# Shaping a nanobody against a Nudix hydrolase domain

The nanobody covers a mixed surface on its target, a Nudix hydrolase domain-containing protein from Microscillaceae. Strands and a helix near the C-terminus expose hydrophobic side chains, while nearby loops carry charged and polar ones.

Target sequence: MPPNFRLKAFCLLLRDNQMLLSKHFDKNRNDYFVRPLGGTVEFQERSEDTLRREINEEIGAEIIEPQLVTVMEDIFDYRGEPYHDVVFLYHAKFADASWYQKDDIVCTEMDGAVFPTYWLSLEEIKENGYRLVPDGLEAVLKNTLLS

Starting nanobody: QVQLVESGGGLVQAGDSLRLSCAASGRSPEIVASAWFRQAPGKEREFVAAIQYLDEATYYADSVRGRFTISKDNAKNTVNLRMNSLKSEDTAIYYCAARTTLLKGDLSLPSAYDYWGQGTQVTVSS

Predicted structure:
Amino acid sequence: MPPNFRLKAFCLLLRDNQMLLSKHFDKNRNDYFVRPLGGTVEFQERSEDTLRREINEEIGAEIIEPQLVTVMEDIFDYRGEPYHDVVFLYHAKFADASWYQKDDIVCTEMDGAVFPTYWLSLEEIKENGYRLVPDGLEAVLKNTLLS
Amino acid sequence: QVQLVESGGGLVQAGDSLRLSCAASGRSPEIVASAWFRQAPGKEREFVAAIQYLDEATYYADSVRGRFTISKDNAKNTVNLRMNSLKSEDTAIYYCAARTTLLKGDLSLPSAYDYWGQGTQVTVSS
């Protein structure tokens, strides 16, 4: 299996103290992890356009005002395979504000895989024992704002 | 578009307490931080307190630390300022402000905020 180098675009969608996160099971670790919506940047695609495409494909929503927060590296093993991701982390808003009132959004990926999504606070992630990915995301969020 | 409406101002005696409330009207879930500023006659608008929504971190001007408390009520979609041990120098128009951009910024500066309320008067008599 060749090494997996990927460019990813992930979207922070925020409601009060909550982030919209998809929930996934890692059978090798026997735990759940949660991550922002988004996906792989395709050949000749700008990461901002990836963000718009993936959010529309996954949940059927339109986003506006994407702003690049930072770029992260995420190096991990998943299902026995090594990954090296460069993650473009964006903050964006829903064009249709009714999306902020939805609590049972289902994420459908292009391969047909279906994942539940949840509005989760940092405290709720911890209380449920979920792993927040990419690793280091919580620290990045805390370091993004200054008082 | 975000609209902010302050309430709870009034005339009180020194040593009293007062609670200000800032309601975000309509659908304004894109707010990531809120703050209170105040402006006394003849003075510049000054920072009072701020709350960052994601981690619920709070920030206070030195002049109010220990006396004022900022909090967020997610059910009511309000940001509140509880003001204890009021002094005559707390007399001012109090403004609610909201930030919708998740970028680095100094939350004590008015330029960090995109939306502003019309203000509510607090008068502390001795």

All structures and outcomes here come from computational predictions of the interface, not from measurements. Each design makes substitutions in the baseline, the best nanobody so far. Numbering is sequential along each chain, not by an antibody scheme.

## Design 1: D55L

Binder D55, in CDR2, only grazes target L122 and K142. What does a leucine do here?

Result: The calculation strongly disfavors it. No reliable pose emerges, so there are no contacts to explain why. The baseline stays.

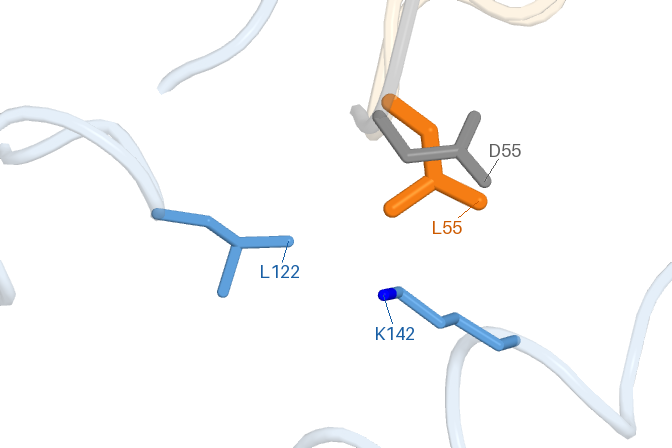
D55L laid onto the earlier pose near target L122 and K142, with the old side chain gray, the new one orange and target residues blue. Each close-up shows one of several predicted models, with close polar atoms joined by dashes; the description keeps to bonds found in a majority of the models.

## Design 2: P29F and K104P

In CDR1, P29 rests on target Y100, while K104 in CDR3 touches target L146. How does changing both loops fare?

Result: Computed binding rises sharply, and this becomes the baseline. F29 spreads across target R15, Y100 and Q101, P104 meets target T144, and binder R27 gains a hydrogen bond to the target's A95 backbone. Broader packing may help, but neither substitution can be credited alone.

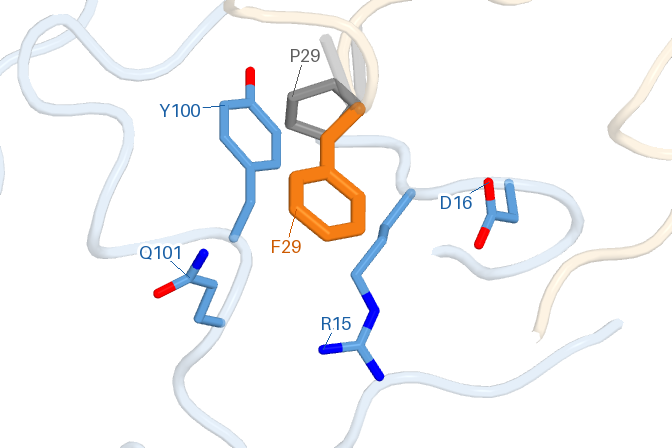
P29F with target R15, D16, Y100 and Q101.

## Design 3: P104Y

Binder P104 sits against target T144. Does an aromatic ring change things?

Result: Computed binding is about level, so the baseline holds. Y104 reaches target N143, T144 and L146, suggesting that extra contact at this edge counts for little.

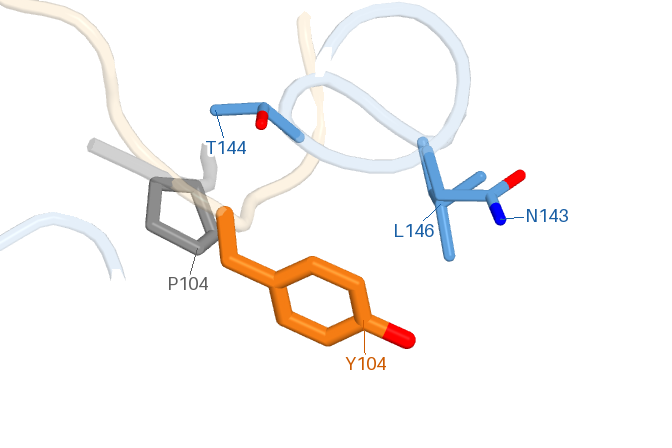
P104Y with target N143, T144 and L146.

## Design 4: L54Y and Y59P

In CDR2, L54 nestles against target M19, L141 and L145, and Y59 brushes target L146. What follows from replacing both?

Result: The pair is far less likely to bind, by the model, and is dropped. Its pose is uncertain. Tyrosine might crowd the hydrophobic patch, or proline might distort the binder's backbone.

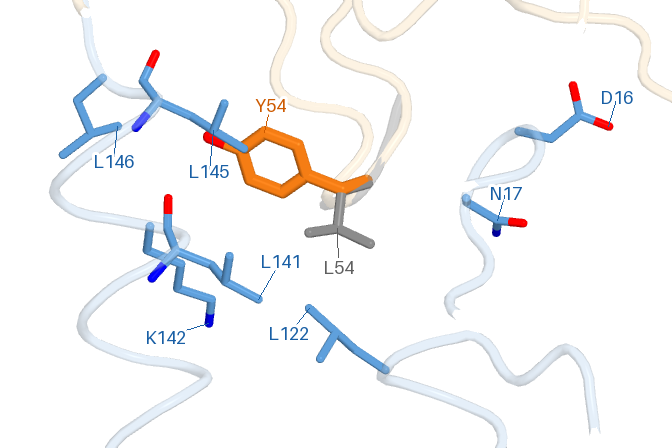
L54Y laid onto the earlier pose, near target D16, N17, L141 and L145.

## Design 5: R27G, V32I and L103T

Binder R27 hydrogen-bonds to the backbone of target F94 and A95 and touches A97. V32 skims target L14 and H91, and L103 leans on target Q67. How does this trio compare?

Result: It is inferior by the score, and the baseline stands. I32 contacts target L14 and T103 keeps Q67, but G27 makes no lasting contact. Losing arginine's hydrogen bonds is one plausible cost.

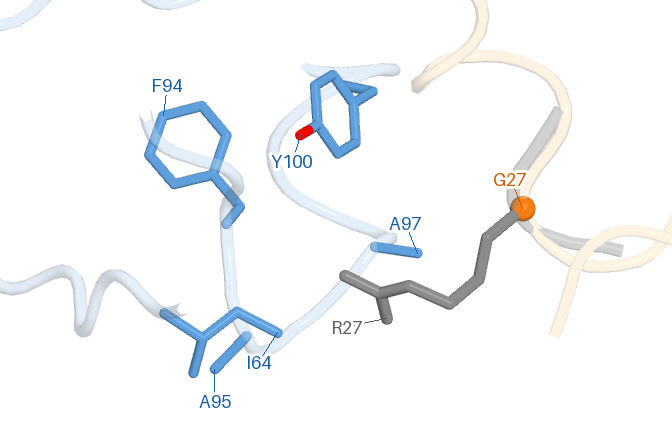
R27G with target F94, A95 and A97.

## Design 6: E30L, Q52T and G105V

Binder E30 lies against target K93 and Y100. Q52 touches target L145 and hydrogen-bonds to its backbone, while G105 grazes target L146 and S147. Do less polar side chains matter?

Result: The calculation shows no real preference, and nothing is kept. L30 and T52 retain the packing, so the lost hydrogen bond at 52 may be dispensable. V105 remains peripheral.

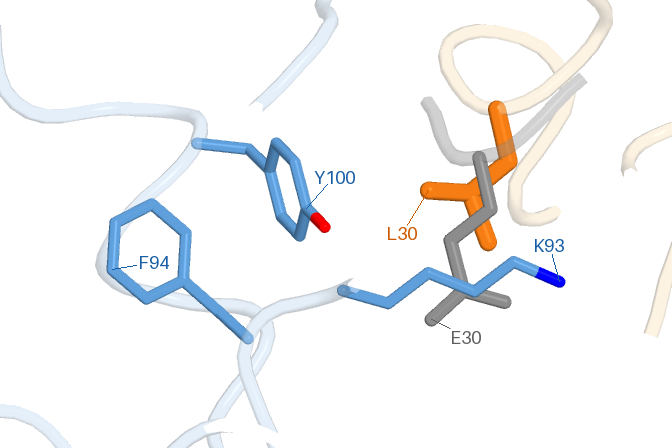
E30L with target K93, F94 and Y100.

## Design 7: D55L

Binder D55 still only brushes target L122 and K142. What does leucine do with F29 and P104 in place?

Result: It is predicted to strengthen binding greatly and joins the baseline. L55 settles against target L141, K142, L145 and L146, a largely hydrophobic patch that probably suits leucine better than a carboxylate. Design 1 tests the same substitution with the opposite outcome, so the predicted benefit depends on the background, for reasons the contacts leave open.

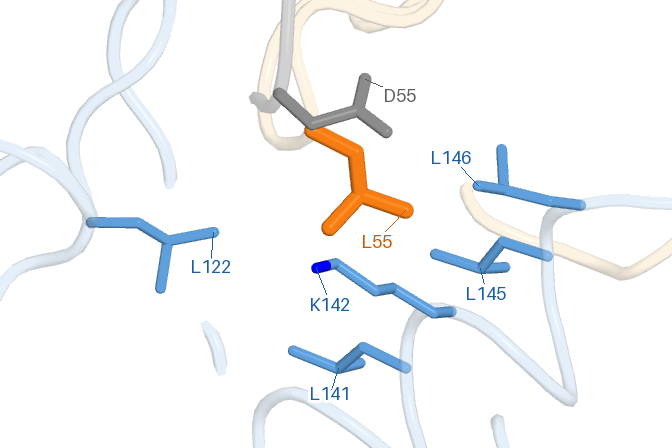
D55L with target L122, L141, K142, L145 and L146.

## Design 8: F29Y and L55I

Binder F29 rests on target Y100, and L55 covers target L141, K142, L145 and L146. Are close chemical relatives interchangeable?

Result: Computed binding scarcely moves, and the baseline remains. Y29 keeps target Y100. I55 gives up target L141, but binder L54 picks it up, perhaps compensating.

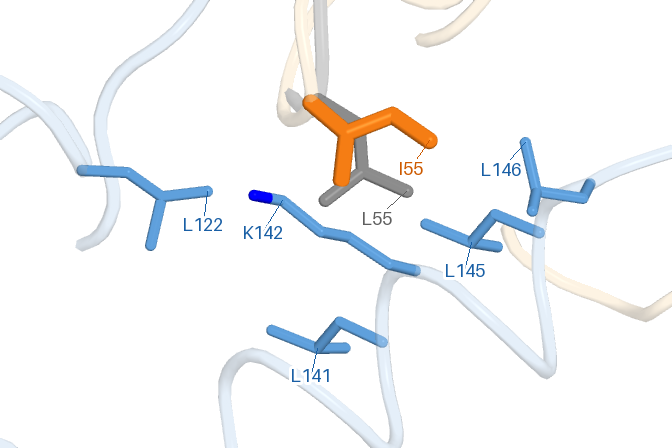
L55I with target L141, K142, L145 and L146.

## Design 9: Y53F and P104E

Y53 in CDR2 contacts target D16, and P104 contacts target T144. What if one loses its hydroxyl and the other gains a charge?

Result: The score is essentially tied, so neither is adopted. F53 still meets target D16, while E104 has no stable partner. Neither the hydroxyl nor the T144 contact appears essential.

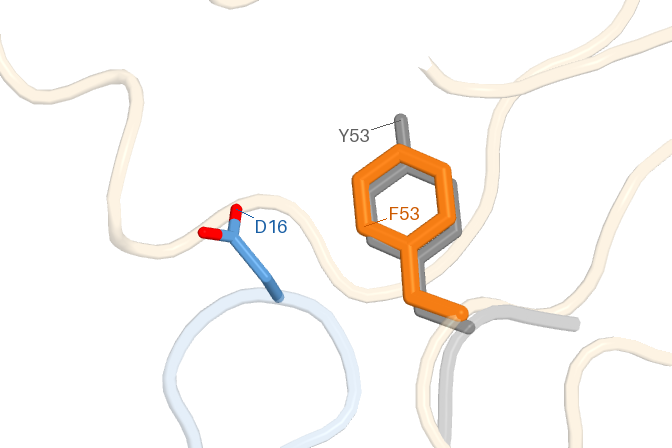
Y53F with target D16.

## Design 10: F29Y, L54N and L103V

Binder F29 touches target Y100, L54 sits on target L14 and M19, and L103 meets target Q67. How do these replacements fare together?

Result: Computed binding falls steeply, and they are discarded. Y29 keeps its partner, but N54 and V103 make only glancing contacts, and binder L55 loses target L145 and L146. A polar amide on the hydrophobic patch is a likely culprit, though not an isolated one.

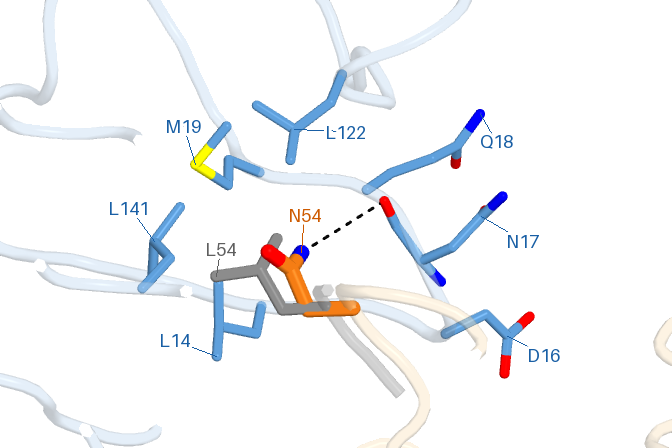
L54N with target L14, D16, N17 and M19.

## Design 11: F29W, E56L and L102N

Binder F29 touches target Y100, and E56 hydrogen-bonds to target N17 near the like-charged E123. In CDR3, L102 lies against target L14, H91 and L145, with a backbone hydrogen bond to H91. What does replacing all three do?

Result: The design is heavily disfavored by the calculation and set aside. W29 adds target A97, L56 loses steady contact, and N102 abandons the leucine's partners to hydrogen-bond with target Q67. Vacating that hydrophobic site is probably costly.

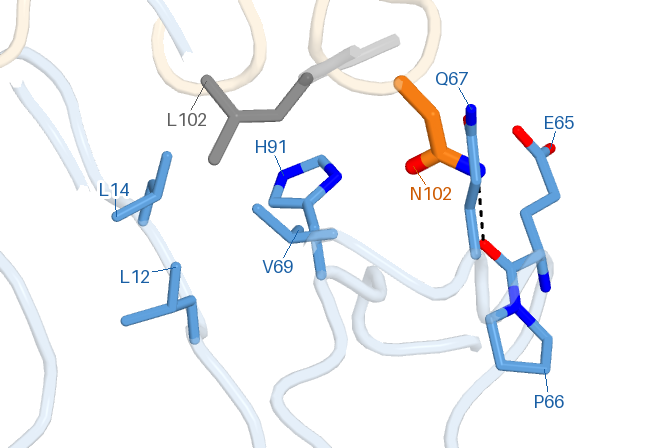
L102N with target L14, Q67 and H91.

## Design 12: F29S, E56G and L109R

Binder F29 contacts target Y100, E56 bonds to target N17, and L109 in CDR3 has no regular partner. What comes of two smaller residues and an arginine?

Result: Predicted binding is much the same, leaving the baseline in place. S29 still touches target Y100, while G56 and R109 make no steady contact. Neither the ring at 29 nor the N17 bond seems necessary here.

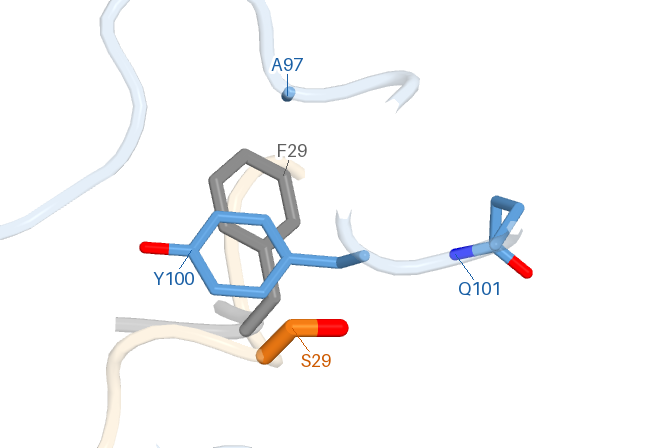
F29S with target A97, Y100 and Q101.

## Design 13: E30D, G105V and L109R

Binder E30 rests on target K93, G105 skims target S147, and L109 has no steady contact. How does a shorter acid fare alongside two CDR3 substitutions?

Result: The design is superior by the score, and all three enter the baseline. D30 keeps target K93 and hydrogen-bonds to target Y100, while binder T100 gains a backbone hydrogen bond to K93. V105 and R109 lack stable contacts, making D30 the likeliest contributor, though it is not tested alone.

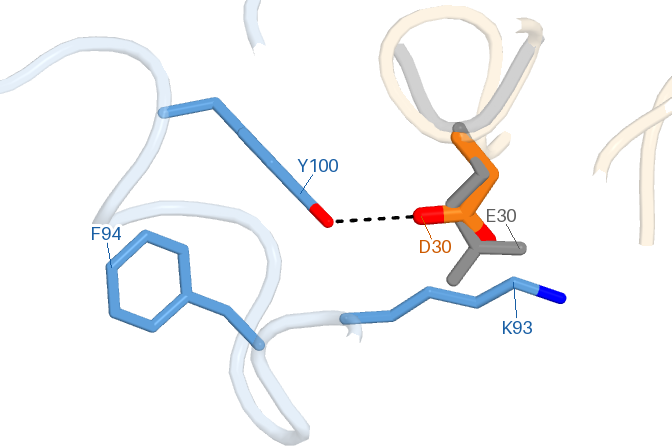
E30D with target K93, F94 and Y100.

## Design 14: L54P

Binder L54 sits on target L14 and M19. Can proline stand in?

Result: It is predicted to weaken binding severely, so leucine stays. P54 touches target L14, N17, M19 and L141, but binder L55 and A57 lose target L146, and E56 loses its hydrogen bond to N17. Proline's constrained backbone may displace its CDR2 neighbors.

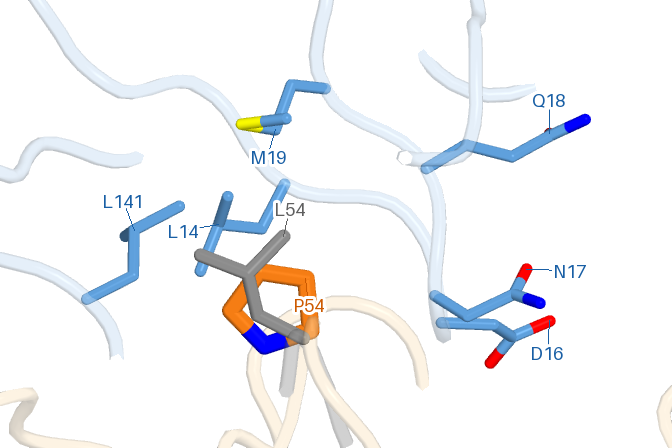
L54P with target L14, N17, M19 and L141.

## Design 15: L102E

Binder L102 packs against target L14, H91 and L145, and its backbone bonds to H91. What does a charge do here?

Result: Computed binding goes down, and the substitution is rejected. E102 preserves those contacts, but placing a carboxylate among leucines probably costs it favorable contact with water.

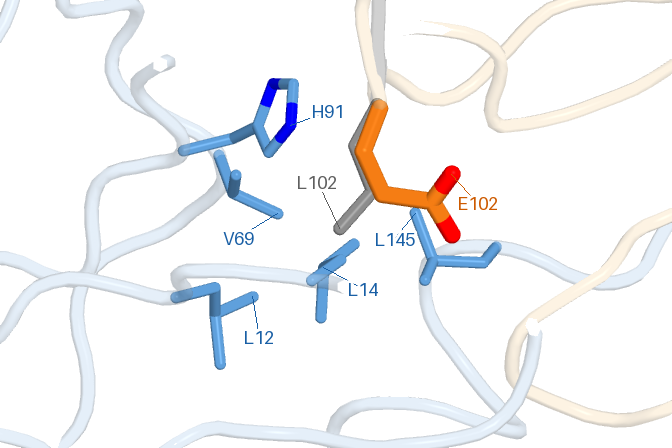
L102E with target L14, H91 and L145.

## Design 16: D30N, T100Q and L103Y

Binder D30 touches target K93 and bonds to target Y100. Binder T100 bonds to K93 through both side chain and backbone, and L103 meets target Q67. How do two amides and a tyrosine compare?

Result: By the model, this design is less likely to bind, and the baseline persists. N30 keeps its contacts without the charge, Q100 retains only the backbone bond, and Y103 hardly reaches Q67. Weaker polar pairing around K93 may contribute.

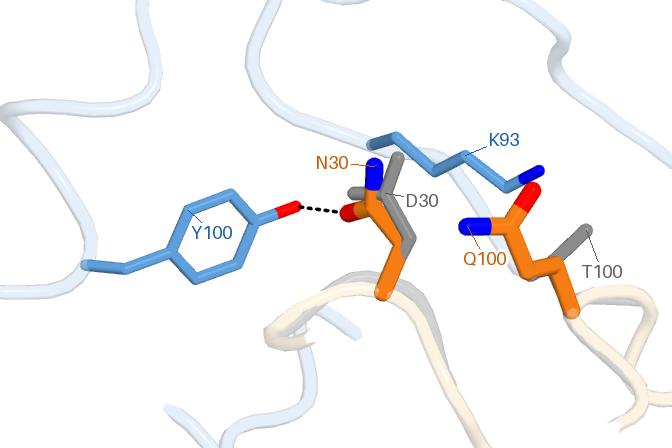
D30N and T100Q with target K93 and Y100.

## Design 17: L55F, A57S and L103G

Binder L55 covers target L141, K142, L145 and L146, A57 touches L146, and L103 touches target Q67. What happens when their sizes change?

Result: The calculation rates it about even, and the baseline is unchanged. F55 extends to target L122 and E138, S57 keeps L146, and G103 loses Q67. Position 55 seems roomy and the Q67 contact optional, although gains and losses could cancel.

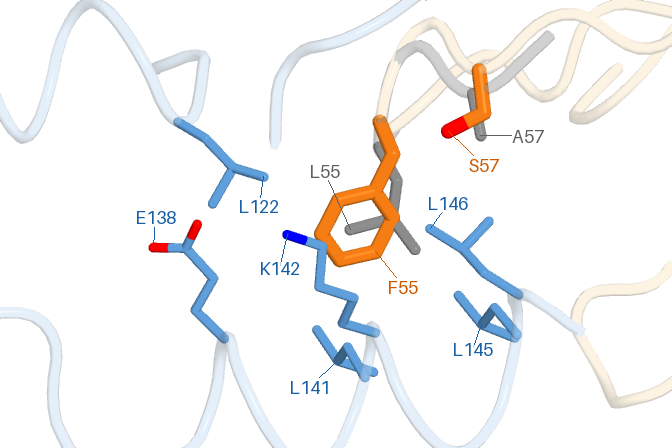
L55F and A57S with target L122, E138, L141, K142, L145 and L146.

## Design 18: Y53K and L102W

Binder Y53 contacts target D16, while L102 sits against target L14, H91 and L145. What do a positive charge and a large ring bring?

Result: Computed binding drops sharply, and neither is retained. K53 forms a salt bridge with target D16. W102 reaches target L12, L141 and T144 but loses L145 and the backbone bond to H91. Tryptophan may be too bulky, though lysine could share the cost.

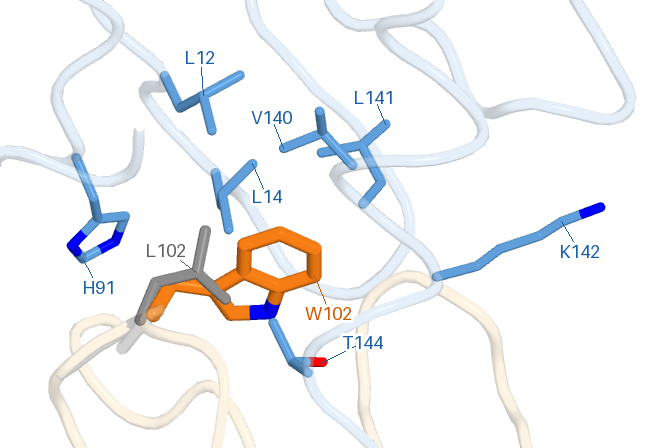
L102W with target L12, L14, H91, L141 and T144.

## The resulting nanobody

Design 13 is the best overall, carrying P29F, E30D, D55L, K104P, G105V and L109R. Its modelled interface is confident, and its predicted binding is far stronger than the starting nanobody's.

Final sequence: QVQLVESGGGLVQAGDSLRLSCAASGRSFDIVASAWFRQAPGKEREFVAAIQYLLEATYYADSVRGRFTISKDNAKNTVNLRMNSLKSEDTAIYYCAARTTLLPVDLSRPSAYDYWGQGTQVTVSS

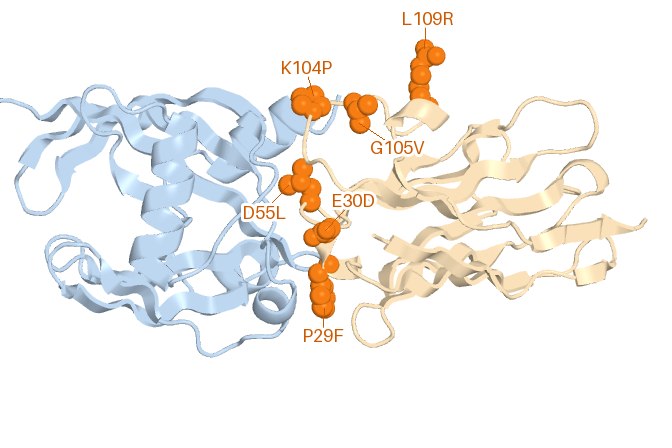
The final complex, with the target pale blue, the binder pale orange and side chains that differ from the start as orange spheres.

## What this target wants

The predictions favor a hydrophobic center. Leucines at binder positions 54 and 102 cover target L14, M19, H91 and L145, and every design replacing either is disfavored. Binder position 55 suits a hydrophobic side chain against the target's L141–L146 stretch. Once F29 and P104 are present, leucine is strongly favored over aspartate, and isoleucine and phenylalanine appear tolerated.

Around that center, the favored design makes polar contacts: binder R27 to the backbone of target F94 and A95, D30 to target Y100, and T100 to target K93. Support for these comes from combined substitutions and is less certain. Binder positions 29, 56 and 104 accept varied side chains.

The calculations argue against proline at binder position 54 and an acid at 102 and, more tentatively, against amides or large rings at either. A good fit at these two sites appears to matter more than reaching additional target residues.